# Side-chain choices in an antibody against a CdiI immunity protein

How does an antibody grip a surface where acidic side chains sit among aromatic rings and exposed loop backbone? The rings offer nonpolar packing, but any polar group buried alongside them needs a partner to replace the water it loses. This is the problem posed by our target, a CdiI immunity protein domain-containing protein from Enterobacterales.

Target sequence: MKKYKTIKMFLTTFFGTDADAYGETYSEIVDTATGLVTGLKDDLSDEVCEFLHEYPDNESATLYLNKLTDGQIGDVSFLHPSPVEFLQWLSSYLKQKRDNHHS

Starting antibody Fv: VH: QVQLVQSGAEVKKPGESVKVSCKASGYTFTSYAIHWVRQAPGQGLEWMGWIAPGSGRTQYNEKFKGRVTITADKSTSTAYMELSSLRSEDTAVYYCARNERLLGYWGQGTTVTVSS VL: DIQMTQSPSSLSASVGDRVTITCKASQNVDNFLAWYQQKPGKAPKLLISSASGLQSGVPSRFSGSGSGTDFTLTISSLQPEDFATYFCQQLEFRHSTFGQGTKVEIK

All structures and binding outcomes here are computed, and none is measured. Antibody residues carry HC for the heavy chain or LC for the light chain, and unprefixed residues belong to the target. Numbering is sequential along each chain and follows no antibody scheme.

In the starting model, HC CDR2 lies against the target loop around Asp75 and Phe78, HC CDR3 meets Pro81 and Glu85, and the LC covers Tyr26 and Trp89. Both chains contact His80. Each step modifies the incumbent, meaning the best design so far, and is judged against it.

## 1. LC position 28

Changing LC asparagine 28 to aspartate is predicted to weaken binding. The asparagine, in CDR1, only grazes Thr25 and Ser27, and the variant cannot be placed reliably on the target. Aspartate keeps the shape but adds negative charge, which may be unwelcome near Glu24 and Glu28. The starting design remains the incumbent.

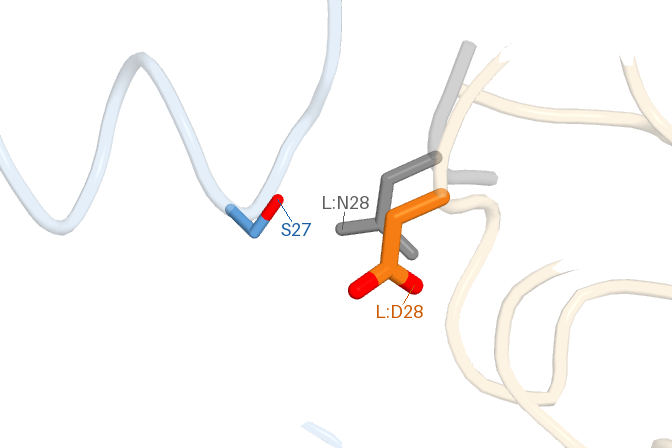
LC asparagine 28 to aspartate near Ser27, with the old side chain in gray, the new one in orange and target residues in blue. Only one of the repeated predictions is pictured each time, with dashes for its possible hydrogen bonds; the description keeps to bonds found in a majority of the models.

## 2. LC position 32

The substitution of LC phenylalanine 32 to aspartate is predicted to weaken binding greatly. This CDR1 ring rests against Tyr26, Pro81 and Trp89, and without it no dependable complex emerges. Lost nonpolar packing is the likely cause, perhaps compounded by the cost of burying a carboxylate. The incumbent stands.

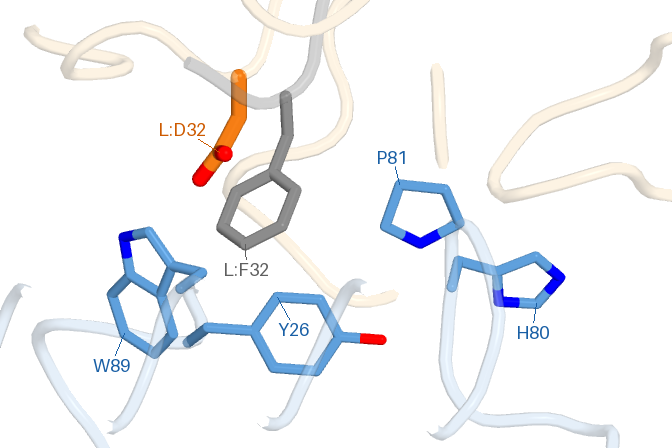
LC phenylalanine 32 to aspartate, overlaid on the earlier pose with Tyr26, His80, Pro81 and Trp89.

## 3. LC position 32

Taking LC phenylalanine 32 to alanine is also predicted to weaken binding greatly. Again the binding geometry is uncertain. Alanine brings no charge, so the two variants together suggest that losing the ring is damaging enough: a methyl group cannot span Tyr26, Pro81 and Trp89. Phenylalanine stays.

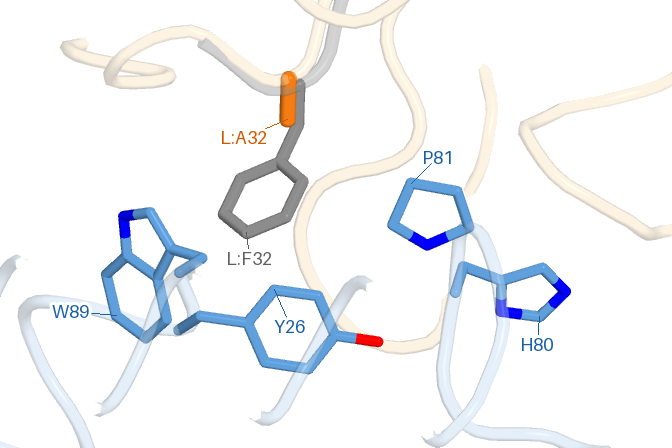
LC phenylalanine 32 to alanine, superimposed on the earlier pose beside Tyr26, His80, Pro81 and Trp89.

## 4. HC position 101

Changing HC arginine 101 to lysine is predicted to strengthen binding. Both residues pack against Glu85 from CDR3 and hydrogen-bond to it through their own backbone. Elsewhere, LC Glu92 gains a hydrogen bond to the Tyr26 backbone.

The local contacts do not explain the gain, although a slimmer side chain may settle more easily while keeping a positive charge near the glutamate. This variant becomes the incumbent.

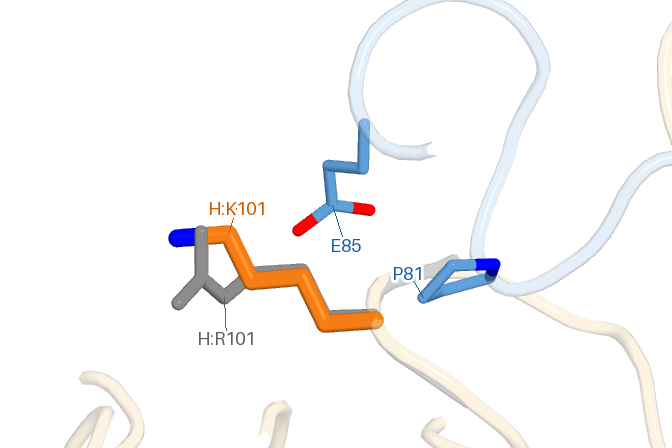
HC arginine 101 to lysine, shown with Pro81 and Glu85.

## 5. HC position 50

With HC tryptophan 50 to phenylalanine, binding is predicted to weaken sharply. The CDR2 indole lies against Phe78 and His80, whereas the variant has no well-defined placement. Phenylalanine is still aromatic, but its single ring probably covers too little of this pair. Tryptophan is retained.

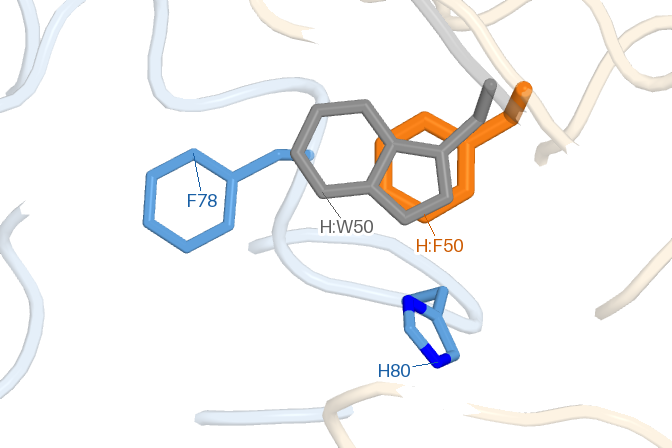
HC tryptophan 50 to phenylalanine next to Phe78 and His80.

## 6. HC position 101

The substitution of HC lysine 101 to tyrosine is predicted to weaken binding substantially. Lysine packs on Glu85 and bonds to it through the backbone, but with tyrosine the complex cannot be modelled with confidence. Arginine and lysine share flexibility and positive charge, so a rigid, neutral ring may be a poor partner for this acidic spot. Lysine remains.

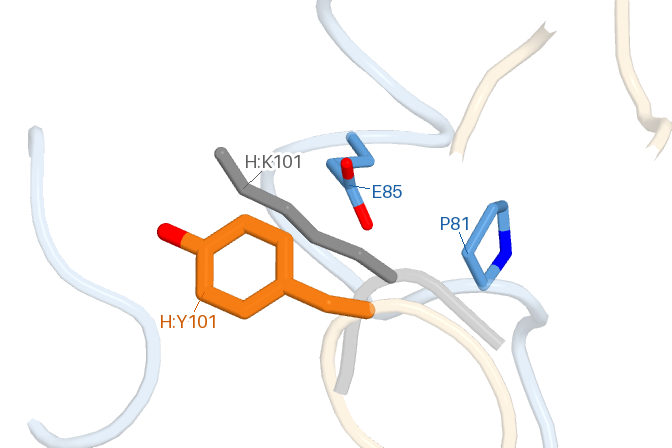
HC lysine 101 to tyrosine alongside Pro81 and Glu85.

## 7. HC position 55

Changing HC serine 55 to asparagine is predicted to weaken binding severely. This CDR2 serine nestles against Gly74 and hydrogen-bonds to both the side chain and the backbone of Asp75. The variant gives no trustworthy arrangement. An amide can also form hydrogen bonds, but its extra length probably disrupts a network spaced for a hydroxyl. Serine is kept.

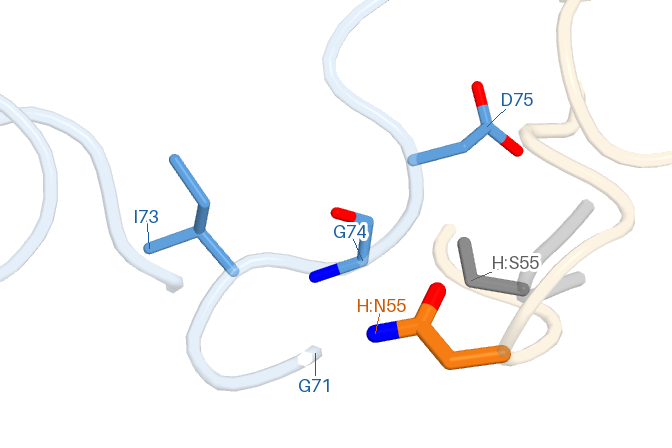
HC serine 55 to asparagine, with Gly71, Ile73, Gly74 and Asp75.

## 8. HC position 57 and LC position 93

Together, HC arginine 57 to lysine and LC phenylalanine 93 to leucine are predicted to weaken binding greatly. The CDR2 arginine hydrogen-bonds to the backbones of Phe15, Gly16 and Ile73 and packs on Gly16 and Phe78. The CDR3 phenylalanine sits among Phe15, Ala19, Tyr26, Ile29 and Phe78.

The double variant finds no convincing fit. Lysine lacks the broad guanidinium that can bridge separate carbonyls, and leucine offers less surface than a ring. Either loss could be responsible, and neither substitution is kept.

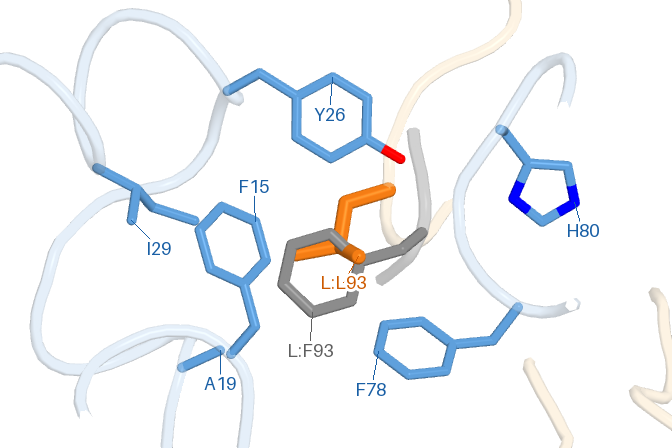
LC phenylalanine 93 to leucine among Phe15, Ala19, Tyr26, Ile29, Phe78 and His80.

## 9. HC position 50

Binding is predicted to weaken greatly with HC tryptophan 50 to histidine. The packing on Phe78 and His80 gives way to an unresolved interface. Histidine offers a ring NH, as tryptophan does, but like phenylalanine it is smaller. Both results point to the breadth of the indole as the useful feature, and the incumbent holds.

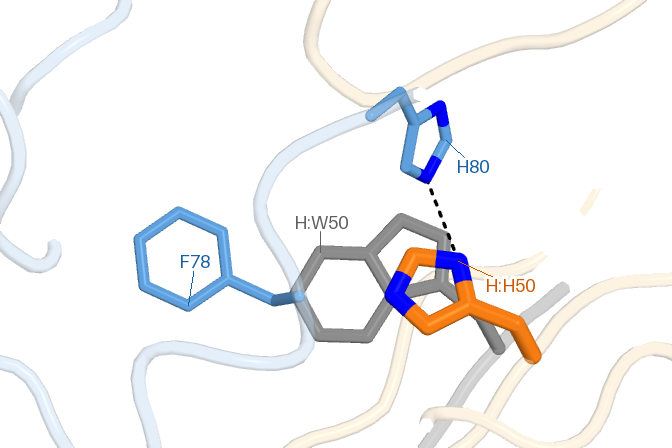
HC tryptophan 50 to histidine beside Phe78 and His80.

## 10. HC position 52

Changing HC alanine 52 to valine is predicted to weaken binding by a wide margin. The CDR2 alanine just brushes Asp75, Ser77 and Phe78, yet the valine variant cannot be positioned reliably. Light contact need not mean spare room: a branched side chain may crowd the target or distort its own loop. Alanine stays.

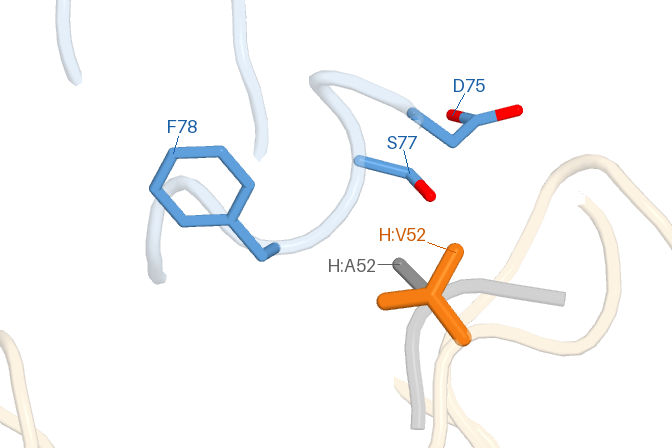
HC alanine 52 to valine near Asp75, Ser77 and Phe78.

## 11. LC position 30

The substitution of LC aspartate 30 to valine is predicted to weaken binding. Valine preserves this CDR1 position's packing on Trp89 but cannot make the hydrogen bond to Ser27. Farther away, LC Ser50 gains a hydrogen bond to Glu85, while HC Thr28 loses one to Glu59. The missing polar contacts plausibly outweigh the new one, and aspartate is retained.

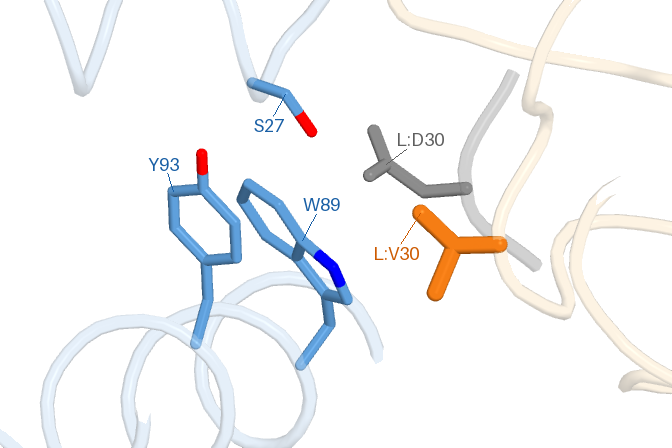
LC aspartate 30 to valine, with Ser27, Trp89 and Tyr93.

## 12. HC position 52

Taking HC alanine 52 to histidine is predicted to weaken binding sharply. Alanine's faint contact with Asp75, Ser77 and Phe78 is replaced by no credible binding mode. Valine and histidine differ in polarity but are both larger than alanine, which supports crowding as the explanation. The incumbent is unchanged.

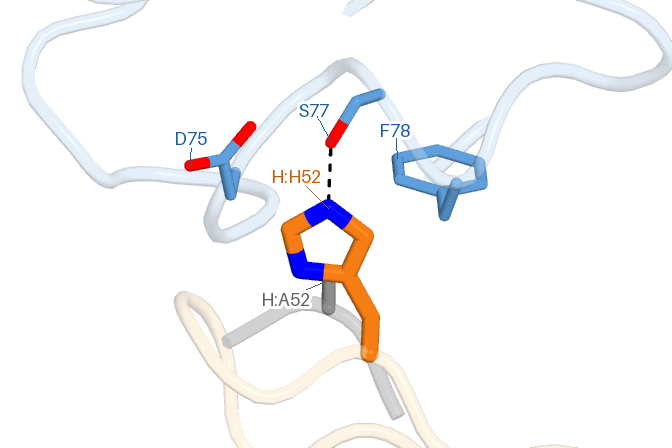
HC alanine 52 to histidine next to Asp75, Ser77 and Phe78.

## 13. LC position 92

Changing LC glutamate 92 to glutamine is predicted to strengthen binding. This CDR3 position keeps its packing on Thr25 and its hydrogen bond to the Tyr26 backbone, though it no longer packs on Tyr26. Elsewhere, HC Tyr32 comes to rest against Asn58.

The amide preserves length and hydrogen bonding while shedding a negative charge, which probably helps near Glu24. Glutamine joins HC Lys101 in the new incumbent.

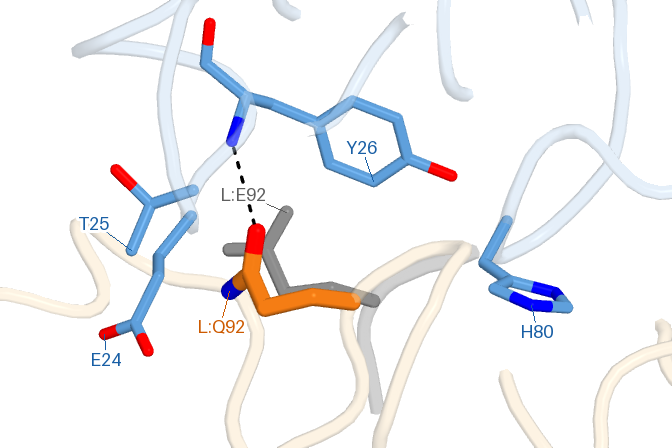
LC glutamate 92 to glutamine, with Glu24, Thr25, Tyr26 and His80.

## 14. HC positions 52 and 102

The pair HC alanine 52 to methionine and HC leucine 102 to aspartate is predicted to weaken binding greatly. In the incumbent, the alanine skims Asp75, Ser77 and Phe78, and the CDR3 leucine packs on Pro81. The variant's placement is unreliable. Methionine again adds bulk at HC 52, while aspartate puts a charge against a nonpolar ring. Their effects cannot be separated, and both are discarded.

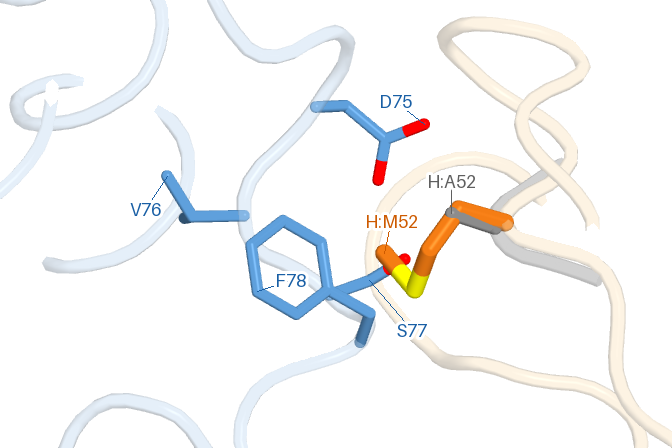
HC alanine 52 to methionine, laid onto the earlier pose with Asp75, Val76, Ser77 and Phe78.

## 15. HC position 102 and LC position 95

Combining HC leucine 102 to phenylalanine with LC histidine 95 to threonine is predicted to strengthen binding greatly. Phenylalanine packs on Pro81, as leucine does. In LC CDR3, the histidine's hydrogen bond to the Glu24 backbone disappears, and threonine makes no lasting target contact.

New packing appears between HC Arg57 and Thr17, HC Asn99 and His80, and LC Gln92 and Tyr26. Meanwhile, HC Thr28 loses a backbone hydrogen bond to Glu59, HC Ser31 leaves Thr62, and HC Tyr32 leaves Asn58.

Aromatic faces often pack well on proline, and the smaller threonine may let the antibody reseat. Neither substitution is tested alone, so the credit belongs to the pair, and both enter the incumbent.

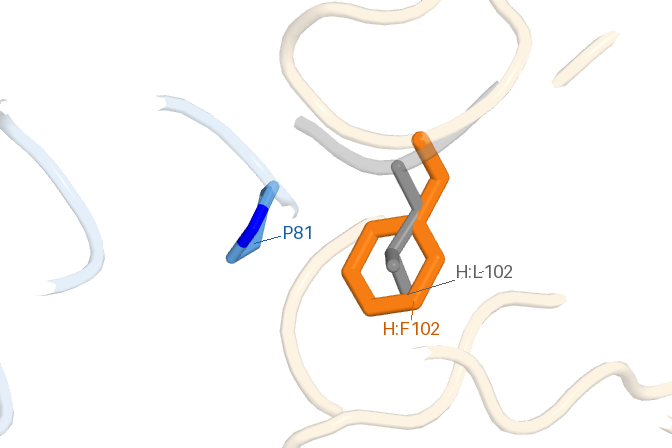
HC leucine 102 to phenylalanine beside Pro81.

## 16. HC position 35

With HC histidine 35 to threonine, binding is predicted to weaken greatly. The CDR1 histidine both packs on His80 and hydrogen-bonds to it, while threonine has no persistent contact with the target. HC Asn99 also loses its packing on His80 and its bond to the Pro81 backbone, and HC Arg57 leaves Thr17.

HC Ser31 gains packing on Glu59 and Thr62, and HC Tyr32 on Asn58, but these peripheral contacts apparently cannot compensate for a loosened centre. Histidine is kept.

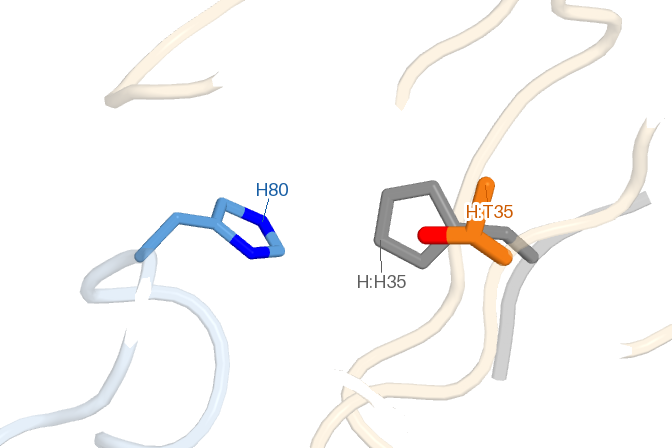
HC histidine 35 to threonine next to His80.

## The resulting design

The best design overall comes from step 15 and carries HC Lys101, HC Phe102, LC Gln92 and LC Thr95. Its interface is modelled with confidence, and it is predicted to bind far more strongly than the starting antibody.

Final antibody Fv: VH: QVQLVQSGAEVKKPGESVKVSCKASGYTFTSYAIHWVRQAPGQGLEWMGWIAPGSGRTQYNEKFKGRVTITADKSTSTAYMELSSLRSEDTAVYYCARNEKFLGYWGQGTTVTVSS VL: DIQMTQSPSSLSASVGDRVTITCKASQNVDNFLAWYQQKPGKAPKLLISSASGLQSGVPSRFSGSGSGTDFTLTISSLQPEDFATYFCQQLQFRTSTFGQGTKVEIK

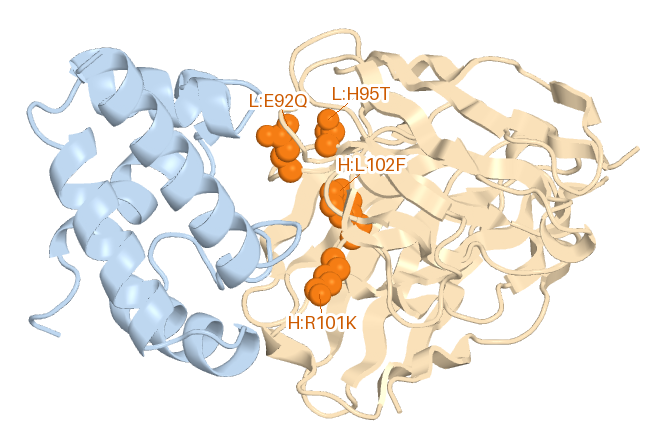
The whole final complex, with the target in pale blue, the antibody in pale orange and the side chains that differ from the start as orange spheres.

## What this target asks of a binder

The predictions favor broad rings over the target's nonpolar centre: HC Trp50 against Phe78 and His80, and LC Phe32 against Tyr26, Pro81 and Trp89. They also favor polar groups with the appropriate reach, namely HC His35 at His80, HC Ser55 at Asp75 and LC Asp30 at Ser27. Near acidic residues, they prefer a flexible cation at HC 101, especially lysine, and neutral amides at LC 28 and LC 92.

Two preferences rest on paired substitutions only. One is to keep HC Arg57 on the target backbone together with LC Phe93 in its hydrophobic pocket. The other is to combine HC Phe102 on Pro81 with LC Thr95.

The predictions argue against shrinking the central rings, enlarging HC Ala52 or HC Ser55, and placing negative charge at LC 28 or LC 92. Charge still has to be judged position by position, since the aspartate at LC 30 has a hydrogen-bond partner and is favored over valine.